The target is a DUF1801 domain-containing protein from Oscillospiraceae.

Target sequence: MKELSEVIYKVKTHPWVARFASEYRFPGWYIDTNGCYGCLLSKYWISVFVNDYDKTLDITVDTIGKSGYLDKNLELETAEDDAALAAIARRLMSQYAEKC

Starting nanobody, numbered sequentially along the chain: QVQLQESGGGLVQAGGSLRLSCAKSGRTINIYAMGWFRQAPGKEREFVAAIRWDDGSTNYADSVKGRFTILRDKGMNTAYLQMNSLEPEDTAVYYCAAIRPGYNPTTGASFWGQGTQVTVSS

Folding the sequences together gives this model.
């Protein structure tokens, strides 16, 4: 996994992800090498990314395996706008923080 | 709600061929790769083949290299596994996999199909 600082402003970071990240600066969230805006919550990776097919931002929760790669997808959601997506992000952060 | 639907499994004689298909439906999302895994009775699920969605580059397990070919059709959101020169040891449930960035396509996947049985008789 490349360090985020090496790819923060590369072609991979879609303007919609950058806009969302600037408007909703959640503590501990960052844009990773895959252009996803997310955060490590214990053994879970929560992240926001662009869906080029539906032209939306999507949010997922995945587990992290011992190798450091993602292991299992647990949640996949989307919303009609950024405010609704941020509400989903806050709910998922609360839900998976309690599983720590 | 990403849905993967496998088809094309069945019973075939050794030396024969089958083509598996896996259509991705429901919510369409950006993926890194699609792949195939298999699980024989009493064994762990093992990697068979994967294809990168962007450039079509492939990776195969050594046990199937030269006999199996993975293909994709981006327009149809479908991956295929062409299986030639089938052997009884290829008998297994074959699982389609869709792999988002951050996963290792040879060990795991984000979304899995329900599986399709392939049985190779001698």

All structures and binding outcomes described here are computed predictions rather than measurements.

The first mutant carries R27L in CDR1, where the binder's Arg27 forms salt bridges with target Asp54 and Asp58 and rests against Leu76 and Thr78. Incorporating R27L is predicted to reduce affinity sharply. No reliable complex emerges, probably because leucine offers no charge to pair with the aspartates.

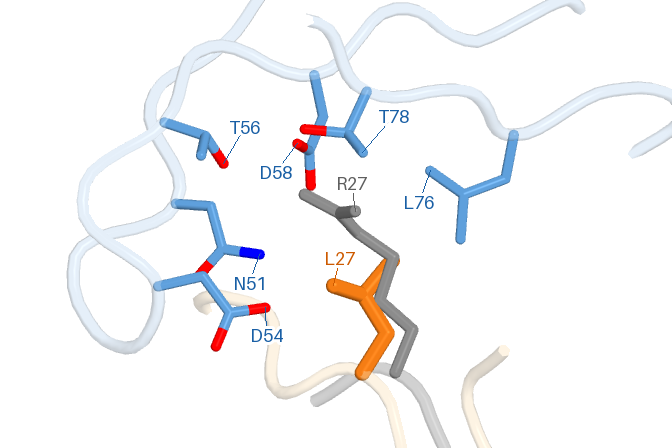
R27L beside target Asp54, Asp58, Leu76 and Thr78, with the old side chain gray, the new one orange and target residues blue. Dashes in these pictures mark polar contacts in a single prediction; the discussion ignores those that don't recur across predictions.

R100Y changes a CDR3 arginine that lies against target Phe49 and forms a salt bridge with Asp62. For this variant, predicted binding deteriorates greatly. Its placement on the target is uncertain. Tyrosine could in principle stack with Phe49, but it cannot supply the positive charge that Asp62 appears to need.

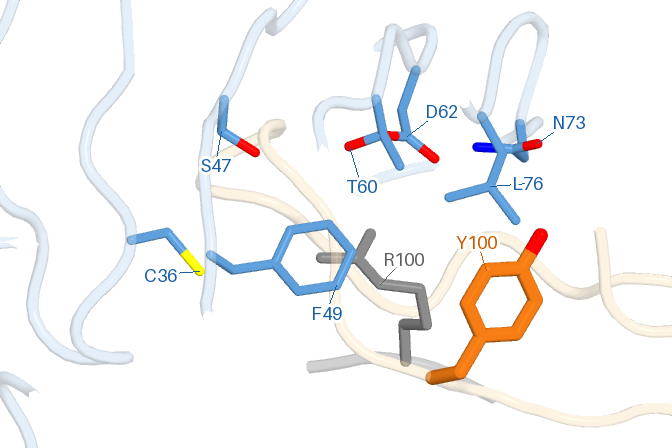
R100Y overlaid on the parent's pose, near target Phe49, Thr60 and Asp62.

T28E replaces a CDR1 threonine that touches target Tyr53 and hydrogen-bonds through its backbone to Asn51. The change is a predicted upgrade to binding, and this mutant becomes the parent. Glu28 keeps both interactions, while the binder's Asn30 loses a hydrogen bond to the backbone of target Val50. These contacts do not explain the gain.

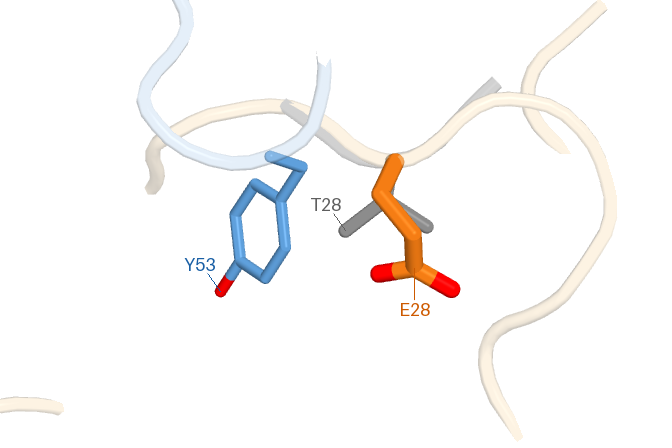
T28E next to target Tyr53.

S110D alters a CDR3 serine that only grazes target Asn73. By prediction, it is a large loss for binding. The mutant has no dependable binding mode. One possibility is that the added negative charge is unwelcome near a target surface bearing Asp62 and Asp71.

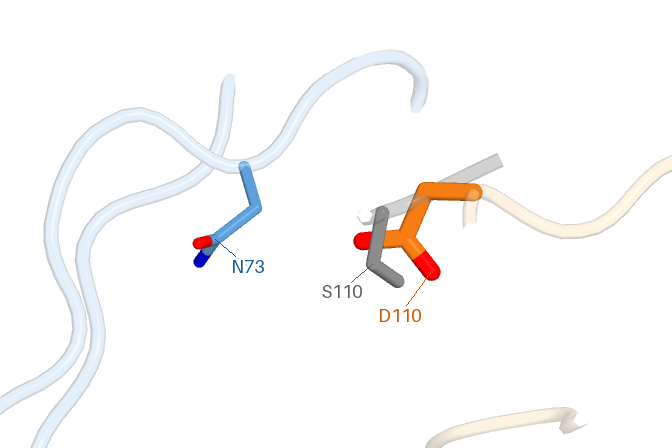
S110D next to target Asn73.

N104P replaces a CDR3 asparagine that leans on target Tyr69. Incorporating it is expected to lower affinity substantially. The complex cannot be placed with confidence. Proline restricts the backbone and removes its amide hydrogen, which may distort the loop beside the binder's heavily engaged Tyr103.

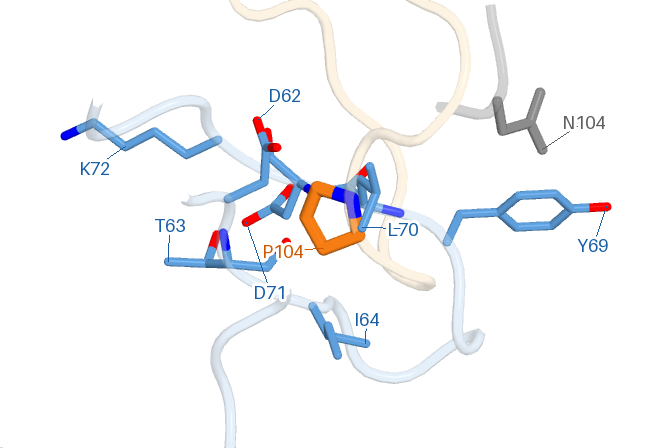
N104P overlaid on the parent's pose, near target Tyr69, Leu70 and Asp71.

R100L returns to the binder arginine that contacts target Phe49 and Asp62. For the R100L variant, modelled binding weakens severely. No credible pose results. With leucine faring like tyrosine, a nonpolar surface for Phe49 seems a poor substitute for the salt bridge.

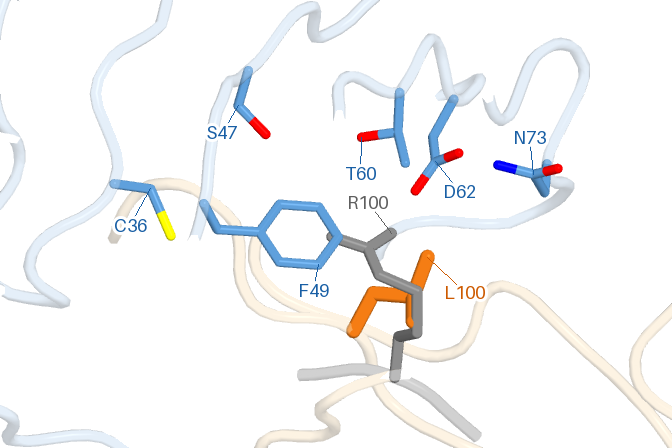
R100L near target Phe49, Thr60 and Asp62.

N30F changes a CDR1 asparagine that sits against target Asp52 and hydrogen-bonds to both its side chain and its backbone. This is a major downgrade to predicted binding. The mutant finds no well-defined position, plausibly because the phenyl ring cannot make those hydrogen bonds and brings nonpolar bulk up to a carboxylate.

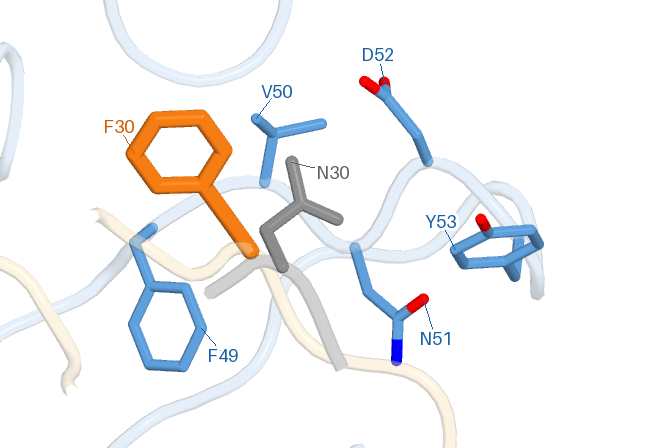
N30F beside target Val50, Asn51 and Asp52.

The next mutant combines E28A, R100Q and P101L. In the parent, Glu28 contacts target Asn51 and Tyr53, Arg100 contacts Phe49 and Asp62, and Pro101 in CDR3 rests on Asn34. Together the changes amount to a large predicted loss for binding. The bound arrangement is unresolved. Removing the charge at position 100 could be sufficient, as the single changes there suggest, but the three effects cannot be separated.

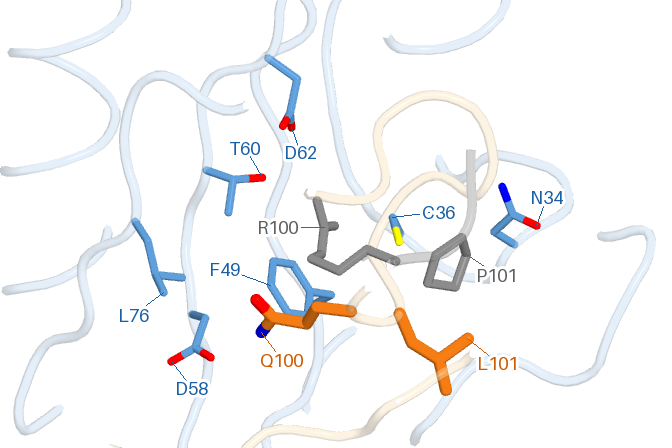
R100Q and P101L overlaid on the parent's pose, near target Asn34, Phe49 and Asp62.

P101T alone replaces the binder proline lying against target Asn34. Incorporating P101T is predicted to cut affinity steeply. Thr101 still touches Asn34, but the nanobody shifts. Its Arg52 gains a hydrogen bond and packing with target Tyr9, and its Tyr103 gains a backbone hydrogen bond to Asn34. Meanwhile Tyr103 loses its hold on target Asp62, and the binder's Gly102 loses its backbone pairing with Leu70. The rigid proline probably sets a loop shape that matters more than the new contacts.

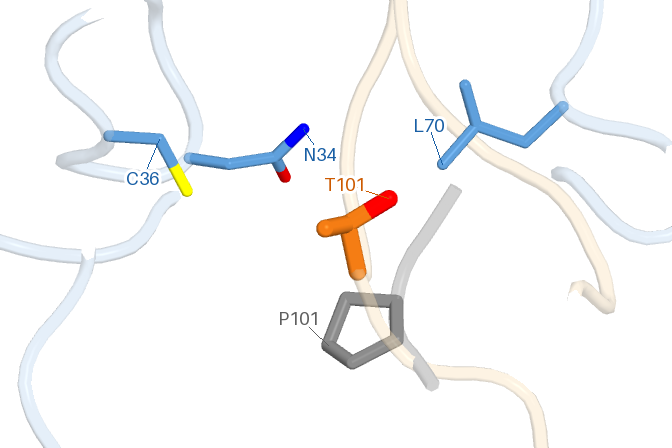
P101T near target Asn34, Cys36 and Leu70.

G108S adds a side chain at a CDR3 position that has no persistent contact with the target. For the G108S variant, computed binding improves, and it is taken forward as the parent. Ser108 lies against target Asp71 and hydrogen-bonds to its backbone. The small hydroxyl group likely provides an extra anchor with little crowding, and replacing glycine may also steady the loop.

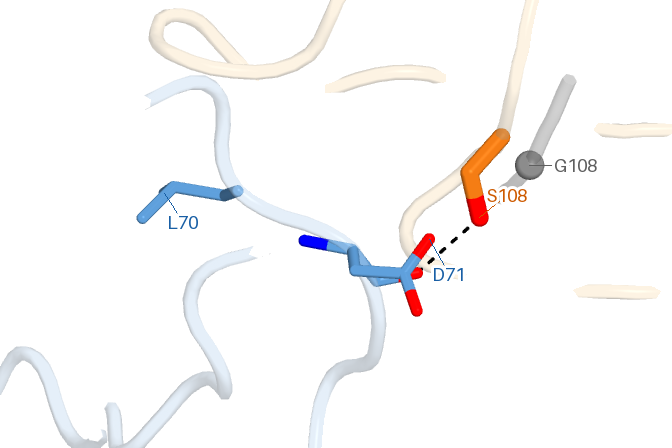
G108S beside target Leu70 and Asp71.

E28V, N59K and A109V are introduced together. The parent's Glu28 contacts target Asn51 and Tyr53, its Asn59 in CDR2 makes no lasting contact, and its Ala109 in CDR3 just brushes Asp71. The combination is a severe predicted downgrade to binding. No trustworthy complex is obtained, and this mutant alone cannot show which change is responsible.

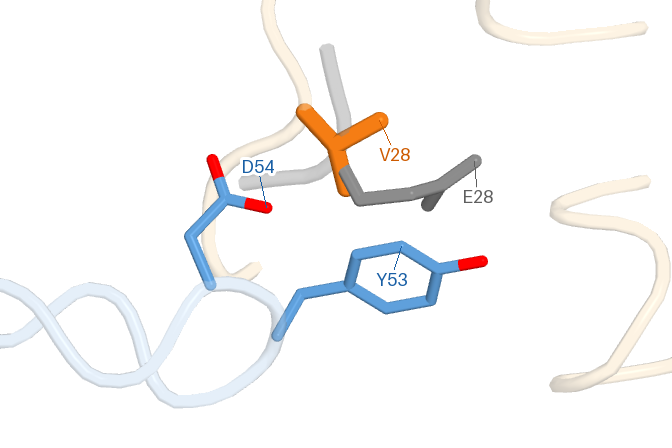
E28V near target Tyr53 and Asp54.

R100L is tested again, now in the parent carrying Ser108, where Arg100 still meets target Phe49 and Asp62. The prediction is once more a heavy loss for binding. The docking remains uncertain, suggesting that the added bond to target Asp71 cannot make up for the missing salt bridge.

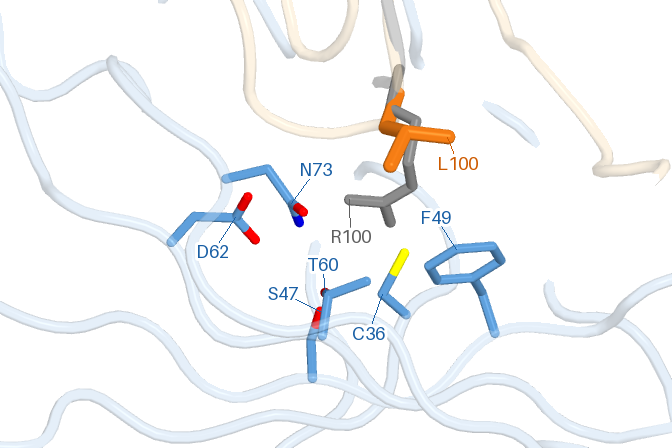
R100L in the Ser108 background, near target Phe49 and Asp62.

The next mutant carries E28R, Y32K and M34T, all in CDR1. The parent's Glu28 contacts target Asn51 and Tyr53, its Tyr32 touches Tyr9, and its Met34 has no stable contact with the target. Incorporating the three is predicted to boost affinity, and all pass into the new parent. Arg28 keeps the same contacts as glutamate, while neither Lys32 nor Thr34 engages the target steadily, so the Tyr9 contact is given up. A more positive loop may suit the acidic surface around target Asp52 and Asp54, but the contacts show no clear cause and no single change can be credited.

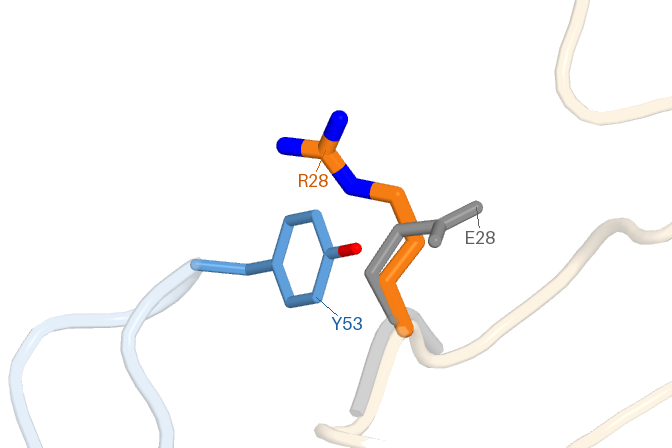
E28R next to target Tyr53.

R27K, N30Q and R100Q are then combined. In the parent, Arg27 pairs with target Asp54 and Asp58 and touches Thr78, Asn30 hydrogen-bonds to Asp52, and Arg100 pairs with Asp62. For this variant, predicted binding deteriorates markedly. Lys27 only rests against target Leu76. Gln30 touches Phe49 and Asp52, keeping the bond to the Asp52 backbone but losing the one to its side chain. Gln100 merely skims Phe49, Thr60, Asp62 and Asn73. The binder's Arg28 picks up a salt bridge with target Asp54, which apparently does not compensate. Even similar side chains seem unable to reproduce the original polar network, although the share of each change is unknown.

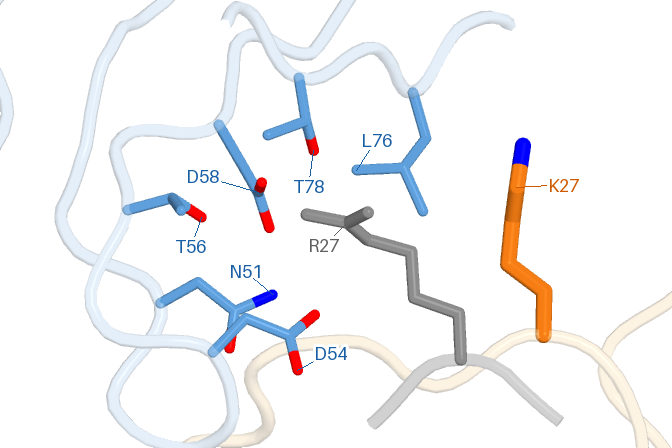
R27K near target Asp54, Asp58, Leu76 and Thr78.

A109V is next tested alone, replacing the binder alanine in marginal contact with target Asp71. It is a large downgrade to modelled binding. No convincing pose is found, and so light a contact does not explain why. The branched valine may disturb the shape of CDR3 next to Ser108. This change could also account for the result of the earlier triple mutant that contained it.

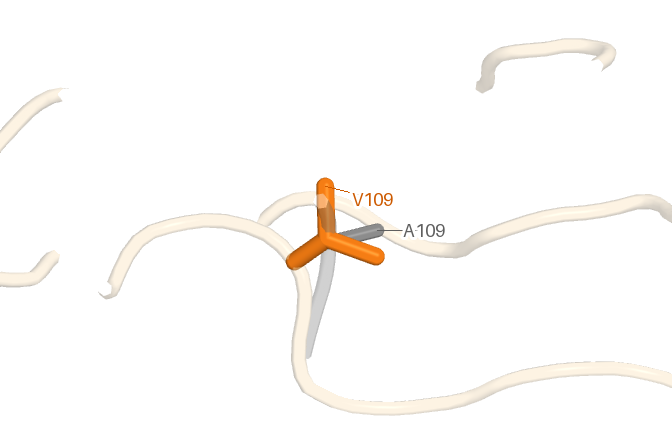
A109V overlaid on the parent's pose, with no target residue close enough to be drawn.

Y103L replaces a CDR3 tyrosine that nestles against target Asp62, Leu70, Asp71 and Lys72 and hydrogen-bonds to Asp62 and to the backbones of Lys72 and Asn73. By prediction, this is a major loss for binding. The mutant has no reliable position on the target. Leucine lacks both the broad ring and the hydroxyl group, which this partly polar site probably uses together.

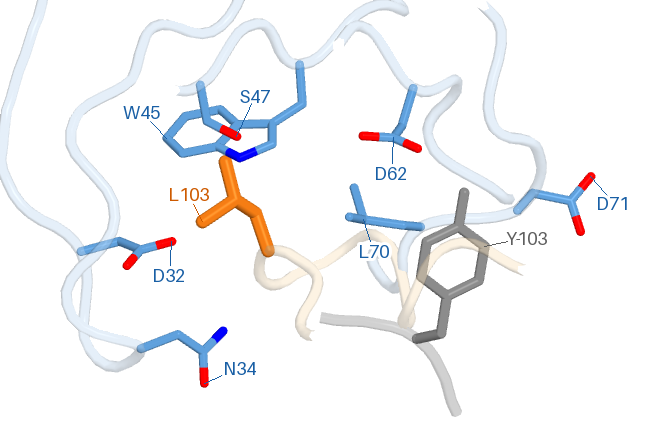
Y103L near target Asp62, Leu70 and Asp71.

The best design overall is the parent established by E28R, Y32K and M34T. It differs from the starting nanobody by T28R, Y32K, M34T and G108S, has a confidently modelled interface and is predicted to bind far better.

Final sequence: QVQLQESGGGLVQAGGSLRLSCAKSGRRINIKATGWFRQAPGKEREFVAAIRWDDGSTNYADSVKGRFTILRDKGMNTAYLQMNSLEPEDTAVYYCAAIRPGYNPTTSASFWGQGTQVTVSS

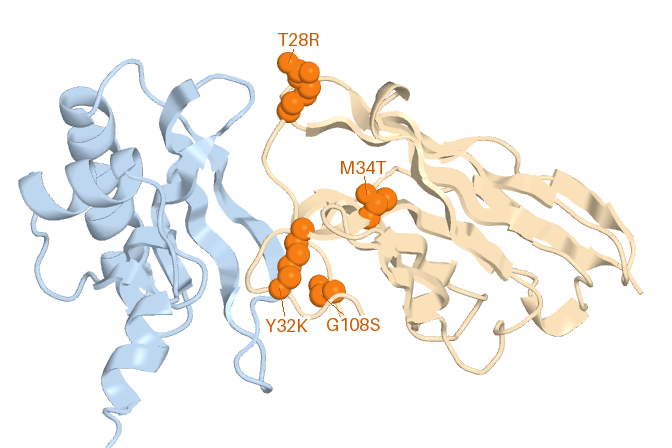
The final complex, with the target pale blue, the binder pale orange and the side chains that differ from the start shown as orange spheres.

The predictions favor a binder that meets this target's aspartates with positive charges and well-placed hydrogen bonds. In CDR1, that means arginine at position 27 for target Asp54 and Asp58, and asparagine at 30 for Asp52. Position 28 bonds to target Asn51 through its backbone and accepts threonine, glutamate or arginine against Tyr53. In CDR3, the preferred residues are arginine at 100 for target Asp62, tyrosine at 103 for Asp62 and the stretch from Leu70 to Asn73, and a small serine at 108 for the Asp71 backbone. The binder's Pro101 and Gly102 appear to position that loop against target Asn34 and Leu70, while its Asn104 and Phe111 add packing against Tyr69 and against Asn73 and Leu76, respectively.

The predictions disfavor trading the charged or hydrogen-bonding groups at binder positions 27, 30, 100 and 103 for uncharged, largely hydrophobic side chains. They also argue against removing proline at 101 or adding it at 104, and against valine at 109 or aspartate at 110, even though those last two positions scarcely contact the target.